Minibinder edits against a Streptomyces carrier domain-containing protein

The target is a Streptomyces carrier domain-containing protein, possibly just one domain of it: MTTATVNIEDLRALIAGALETEPDEVTDTAHFTDELEIDSLMLLEISTRIENAYGIPVDDVVISGVQTLAELHTFLTSRLGGEQSA

The starting minibinder has 66 residues: SEEEEEEMLEEALEAVDPGKREAAIELAEALREGKPGFSYFKRRLSKRNMERLIPIFMRYRRRRRR

Predicted structure:
Amino acid sequence: MTTATVNIEDLRALIAGALETEPDEVTDTAHFTDELEIDSLMLLEISTRIENAYGIPVDDVVISGVQTLAELHTFLTSRLGGEQSA
Amino acid sequence: SEEEEEEMLEEALEAVDPGKREAAIELAEALREGKPGFSYFKRRLSKRNMERLIPIFMRYRRRRRR
Repeated sequence: MTTATVNIEDLRALIAGALETEPDEVTDTAHFTDELEIDSLMLLEISTRIENAYGIPVDDVVISGVQTLAELHTFLTSRLGGEQSA
Repeated sequence: SEEEEEEMLEEALEAVDPGKREAAIELAEALREGKPGFSYFKRRLSKRNMERLIPIFMRYRRRRRR
């Protein structure tokens, strides 16, 4: 369990690391599958890195349902922030 | 291709705990077919085995993209 909030720049670096590319290439609105060409193995790596970093069980269905960094950030923030809203 | 897949599987089977080899084979097959469902495999394989398997699969994927 790392933090109660999700830093979008940490997520950008996480995704860029999985893609072996620069964080600047992972824009907030770039589509994972259409623009970044993320395949199922890369989805698996990204989801596993997210679980390791934030303790949130995600799978490729969740990653497929969110197609951008901004959407992923919103999803993770909602999961962690819900515990903080009290 | 078949030979490369067999090498990948052999490396994966040696990297995971013996009781997890069937799940590792199933994951390799799911990845080959492009099928989602990785939460199932994460639960069956645990964090330790997933951390060992993913680099192996990624290395063989990169070689195929060369």

The site centres on a target helix presenting Leu41 and Leu44, with the acidic Glu20, Asp39, Glu45, Glu51, Asp59 and Asp60 around them. The binder meets it with helices 2, 3 and 4 and the loop before helix 3. Nothing here is measured: structures and binding outcomes alike are computational predictions.

Round 1. With Pro36Val + Gly37Asn + Phe38Leu + Lys47Leu, predicted binding goes up, and this becomes the running best. Leu38 keeps the backbone hydrogen bond to target Asp60 and trades contact with Ser40 for Leu43 and Asp59. Binder Val36 and Gly34 now engage target Ser40, while Leu47 lies against target Thr48 and Asn52. Broader packing probably helps, though no single edit can take the credit.

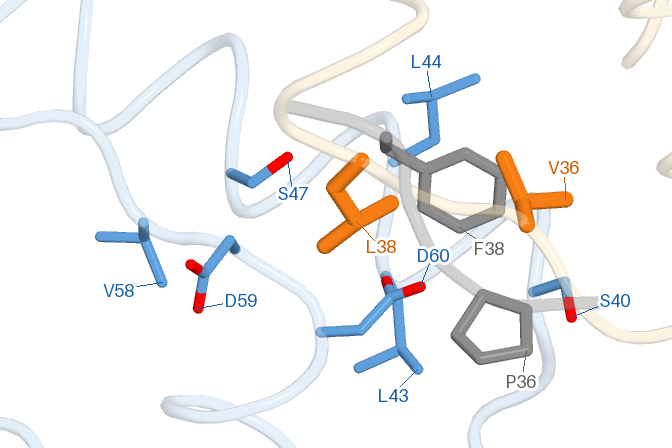
Phe38Leu and Pro36Val, old side chains gray and new orange, with target Ser40, Leu44 and Asp60 in blue. Each close-up shows one of several predicted models, with close polar atoms joined by dashes; only those that persist from model to model count as bonds in the text.

Round 2. Computed for Lys35Gln + Val36His + Leu38Trp + Arg61Glu: much weaker binding, so the running best stands. No reliable complex emerges. Tryptophan may crowd target Leu44, and Glu61 would put an acid where arginine pairs with target Asp39.

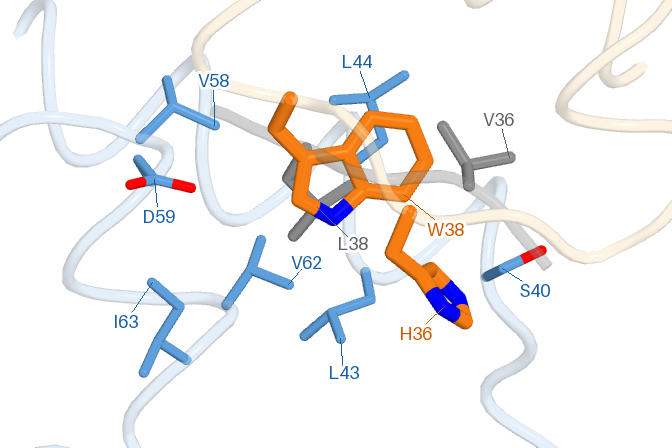
Leu38Trp and Val36His with target Ser40, Leu43, Leu44 and Asp59.

Round 3. Introduce Met58His and you get a steep decline in predicted binding, so the edit is dropped. Methionine rests against target Leu41, whereas the histidine variant cannot be placed with confidence. Perhaps a rigid ring cannot follow the path of a flexible chain.

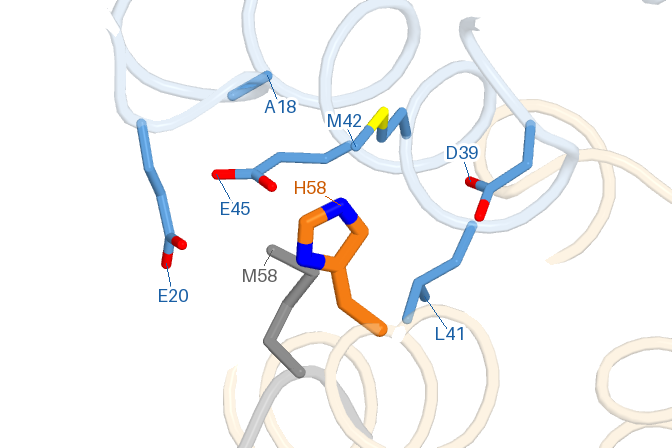
Met58His laid onto the earlier pose, with target Glu20, Leu41 and Glu45.

Round 4. Under Leu31Ala + Lys42His + Leu47Ser, the modelled interface becomes far weaker, and the set is discarded. The docking is uncertain, but shortening both leucines would remove packing against target Ser40, Leu41, Thr48 and Asn52. His42 would probably also forfeit the salt bridge to target Glu51.

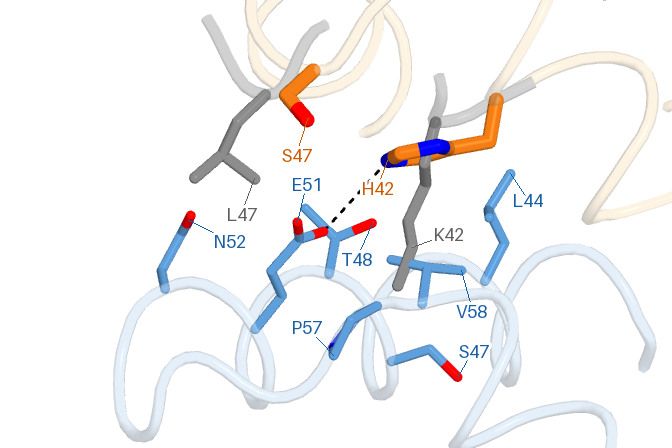
Lys42His and Leu47Ser with target Ser47, Thr48, Glu51 and Asn52.

Round 5. Predicted engagement of the target by the Ser39Leu + Arg61Tyr + Arg65His variant wanes sharply, leaving the running best unchanged. There is no dependable structure to inspect. Of the replaced residues, Arg61 does most, pairing with target Asp39 and lying across Leu41 and Met42, so its loss is my first suspect.

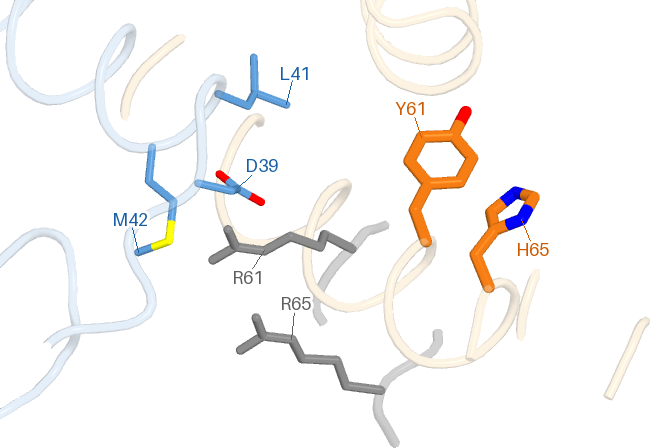
Arg61Tyr and Arg65His with target Asp39, Leu41 and Met42.

Round 6. With Val36Pro + Asn37Ser + Leu47Lys + Asn49Asp, predicted binding goes down a long way, and nothing is kept. The binder finds no convincing position. Two edits restore starting residues, plausibly undoing the packing of Val36 against target Ser40 and of Leu47 against target Thr48 and Asn52.

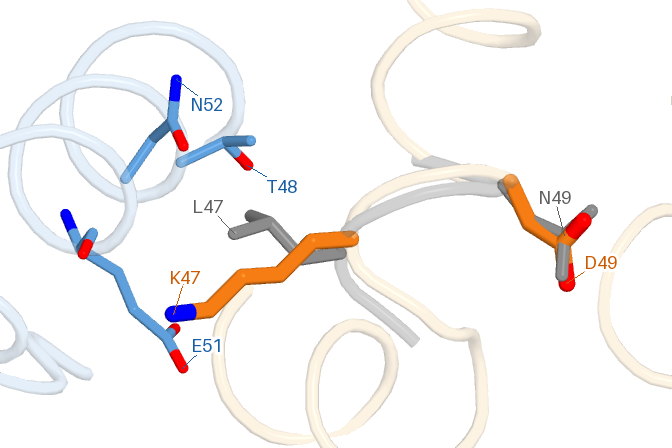
Leu47Lys and Asn49Asp laid onto the earlier pose, with target Thr48, Glu51 and Asn52.

Round 7. Computed for Leu27Ile + Asn37Leu + Leu38Met: far weaker binding, and the running best holds. Binder Leu27 and Leu38 both touch target Leu44, and their replacements are still hydrophobic. Shape may therefore matter here, although the variant's geometry is too uncertain to show it.

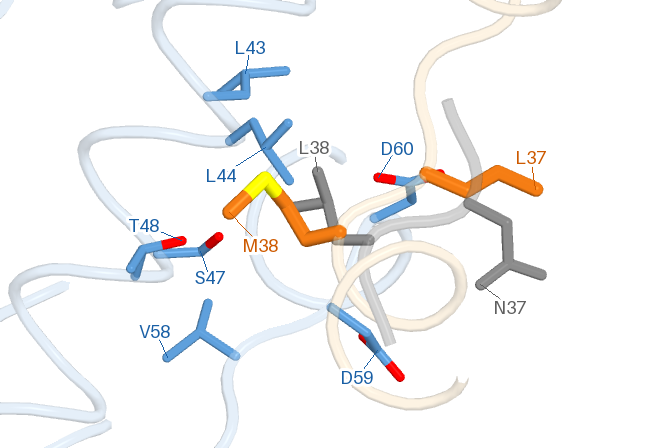
Leu38Met and Asn37Leu laid onto the earlier pose, with target Leu43, Leu44 and Asp60.

Round 8. Introduce Leu47Ser + Glu51His + Arg61Trp and you get a large decline in expected binding, so these are set aside. No trustworthy arrangement results. The edits endanger leucine's packing against target Thr48, glutamate's hydrogen bond to target Asn52 and arginine's salt bridge to target Asp39.

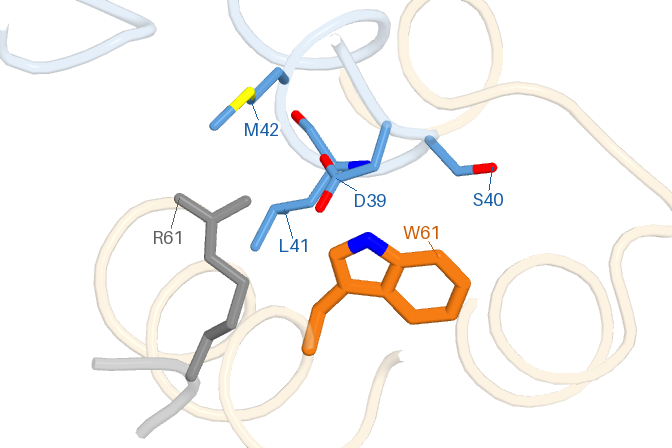
Arg61Trp laid onto the earlier pose, with target Asp39, Leu41 and Met42.

Round 9. Under Met58Lys, the predicted interface becomes stronger, giving a new running best. Lysine keeps the contact with target Leu41, adds salt bridges to Glu20 and Glu45, and hydrogen-bonds to the Gly17 backbone. Its flexible stem seems to do methionine's job while delivering a positive charge between two target acids.

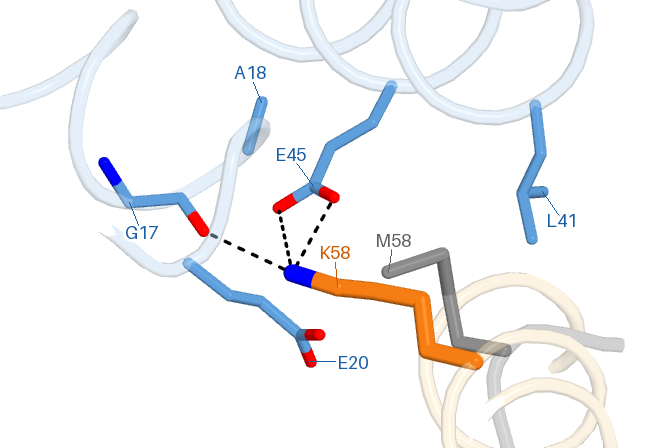
Met58Lys with target Gly17, Glu20, Leu41 and Glu45.

Round 10. Modelled engagement by the Glu4Asp + Arg64Ala + Arg66Gln variant intensifies, and all three edits carry forward. None of these positions touches the target consistently, before or after, and binder Lys42 loses some packing against target Ser47. The contacts do not explain this gain.

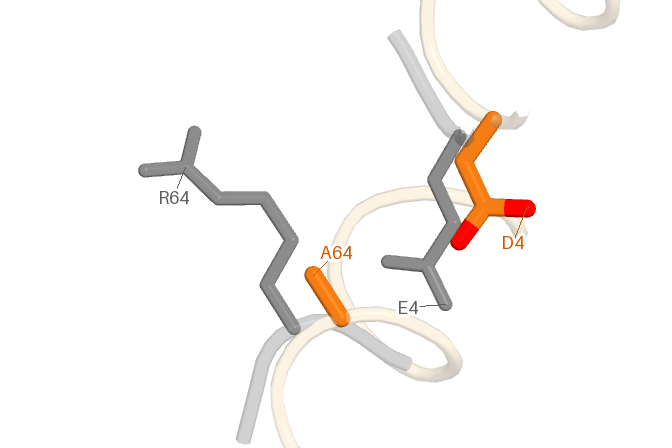
Glu4Asp and Arg64Ala, with no target residue near enough to draw.

Round 11. With Leu27Tyr + Lys42Glu + Ile54Val, computed binding goes down steeply, and the running best stays. The complex is poorly defined. Glu42 would face target Glu51 with a like charge, tyrosine may be too bulky beside target Leu44, and valine offers less surface to target Glu45 and Thr48.

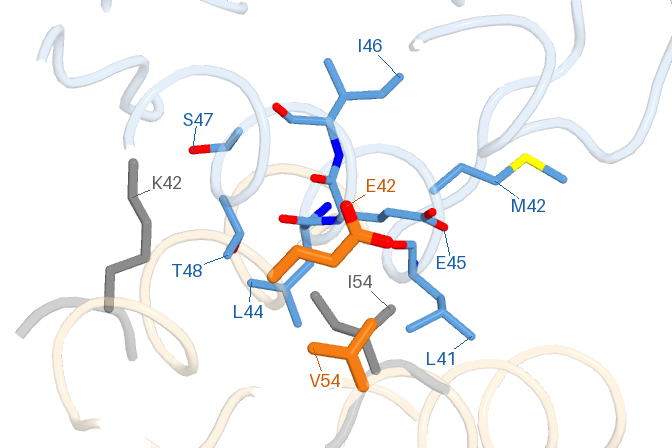
Lys42Glu and Ile54Val laid onto the earlier pose, with target Leu44, Glu45, Ser47 and Thr48.

Round 12. Computed for Leu31Met + Asn37Phe + Leu47Tyr + Arg61Lys: much weaker binding, so none is adopted. Lys61 retains the salt bridge to target Asp39 but no longer covers Leu41 and Met42, suggesting that arginine supplies more than charge. Met31 also loses target Ser40, Tyr47 loses target Glu51, and binder Glu51 lets go of target Asn52, so the cost may be shared.

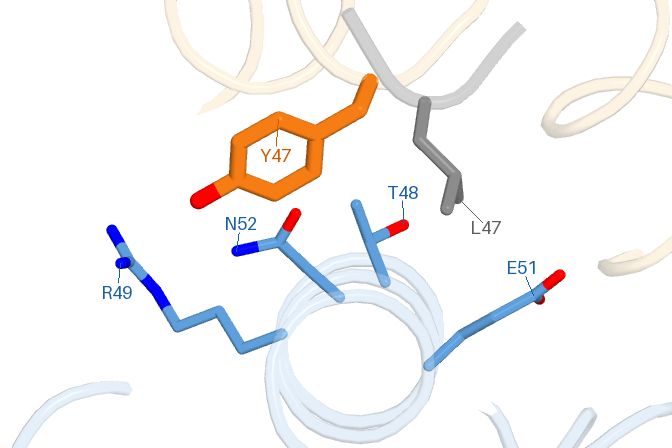
Leu47Tyr with target Thr48, Arg49, Glu51 and Asn52.

Round 13. Introduce Leu38Met + Ser39Asn + Met50Gln + Glu51Met and you get a severe decline in predicted binding, and the edits are left behind. The binder's placement is doubtful. Gln50 would bring a polar amide against target Leu44, while Met51 cannot replace glutamate's hydrogen bond to target Asn52.

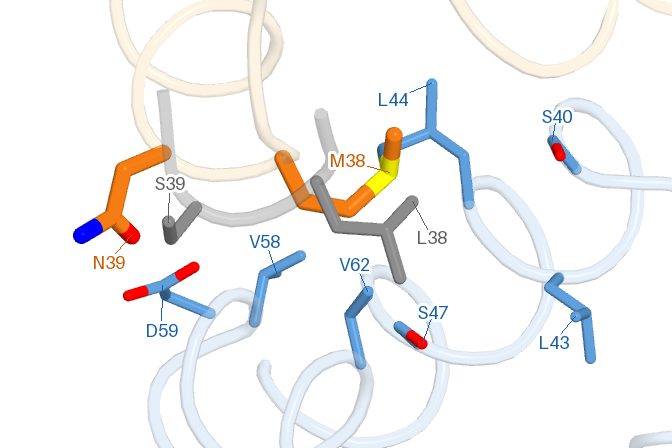
Leu38Met and Ser39Asn with target Leu43, Leu44 and Asp59.

Round 14. Under Glu29Arg + Lys42Gln + Pro55Ala, the modelled interface becomes stronger, and this is now the running best. Gln42 gives up the salt bridge to target Glu51 and the hydrogen bond to Ser47, but keeps its bond to the Val58 backbone and leans against Asp59. That salt bridge thus appears dispensable. Binder positions 29 and 55 make no lasting contact; alanine might steady helix 4 by replacing proline, but that effect is not isolated.

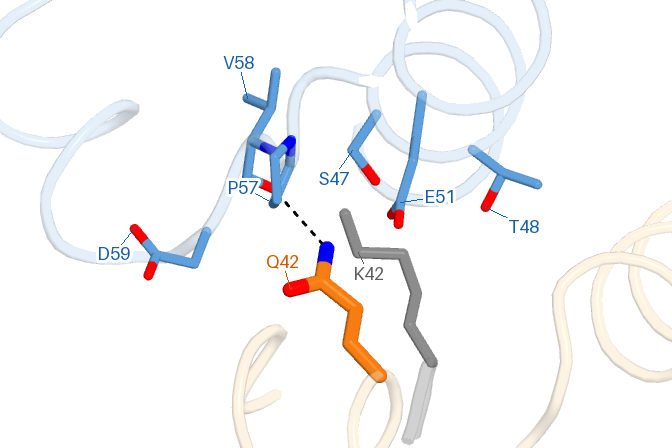
Lys42Gln with target Ser47, Glu51, Val58 and Asp59.

Round 15. Predicted engagement by the Gly34Lys + Met50Phe + Arg61Glu + Arg62His variant wanes greatly, and it is not retained. No clear binding mode appears. The two arginines pair with target Asp39 and Glu20, so removing both and adding an acid probably suits this negative edge poorly.

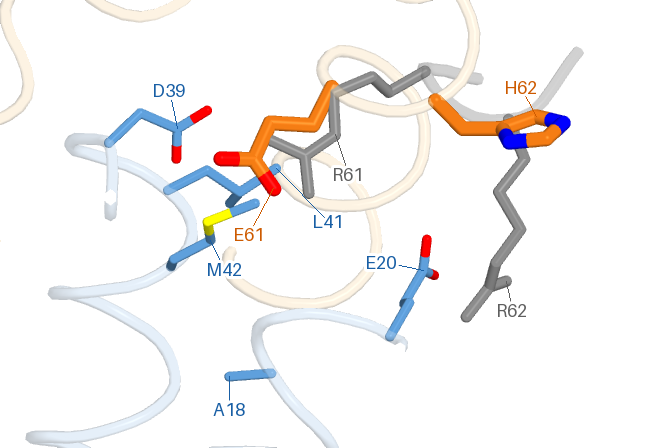
Arg61Glu and Arg62His laid onto the earlier pose, with target Glu20, Asp39 and Leu41.

Round 16. With Leu31Ala + Leu38Ala + Leu47Val, expected binding goes down heavily, and the running best remains. Ala38 keeps the backbone hydrogen bond to target Asp60 but loses the packing against Leu44, Asp59 and Asp60, while Ala31 no longer reaches target Ser40. Binder Val36 and Val47 gain contacts, apparently without making up for the missing leucines.

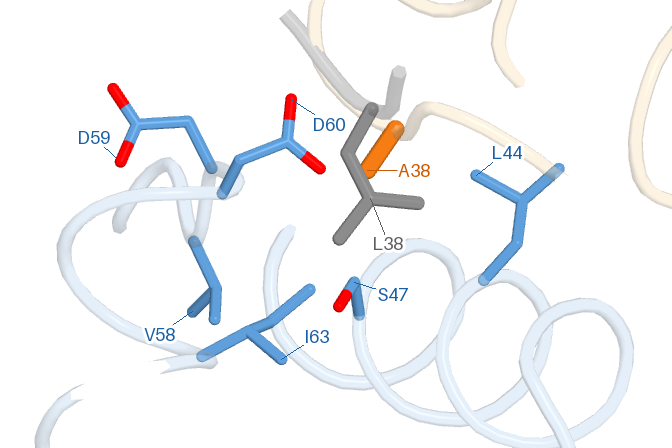
Leu38Ala with target Leu44, Asp59, Asp60 and Ile63.

Round 17. Computed for Asn37Ile + Leu38Phe + Ile54Leu + Lys58Met: far weaker binding, so the set is dropped. The model settles on no reliable orientation. Returning to methionine removes the charge that pairs with target Glu45, and reshaping binder positions 38 and 54 may disturb the fit around target Leu44.

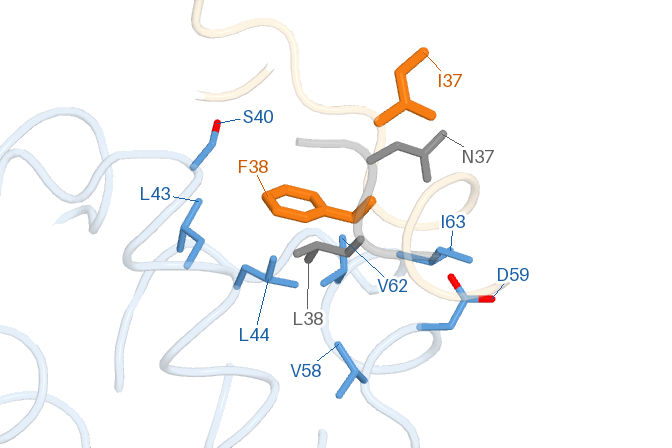
Leu38Phe and Asn37Ile with target Ser40, Leu43, Leu44 and Asp59.

Round 18. Introduce Lys58Leu and you get a large decline in predicted binding, so lysine stays. The variant cannot be docked convincingly. Leucine cannot form the salt bridge to target Glu45, but uncharged methionine is tolerated in earlier designs, so branching or shorter reach probably matters too.

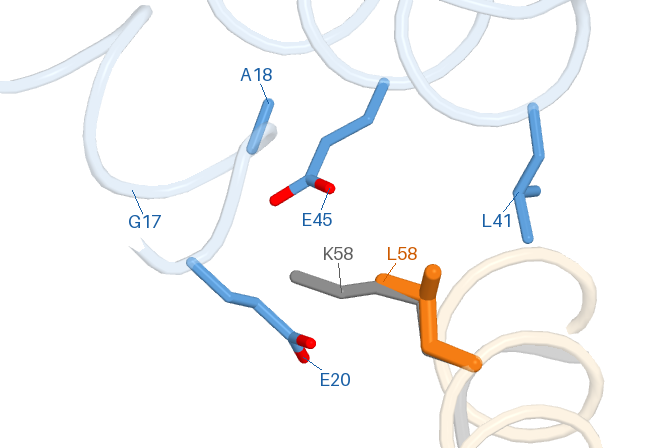
Lys58Leu laid onto the earlier pose, with target Glu20, Leu41 and Glu45.

The overall best combines the edits of rounds 1, 9, 10 and 14, has a confidently modelled interface, and is predicted to bind far better than the start: SEEDEEEMLEEALEAVDPGKREAAIELARALREGKVNLSYFQRRLSLRNMERLIAIFKRYRRRARQ

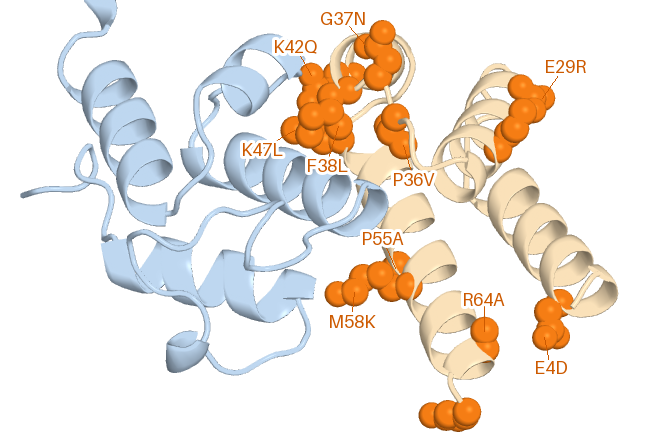
The final complex, target pale blue and binder pale orange, with side chains that differ from the start as orange spheres.

The predictions favor a closely fitted hydrophobic cover over target Leu41 and Leu44, supplied by binder Leu27, Leu31, Leu38, Met50, Ile54 and Phe57, with Val36 and Leu47 at its margins. Hydrogen bonds surround it, running from binder Gly34 to target Ser40, Leu38 and Ser39 to target Asp60, Gln42 to target Val58, and Glu51 to target Asn52.

Along helix 4 they favor long, positive side chains: Lys58 for target Glu45, Arg61 for target Asp39, and Arg62 and Arg65 for target Glu20. The evidence is cleanest at position 58, where single edits favor lysine over methionine and strongly disfavor histidine and leucine. Less directly, the combined edits argue against shrinking or enlarging the central leucines, replacing Arg61, or setting acids opposite the target's own.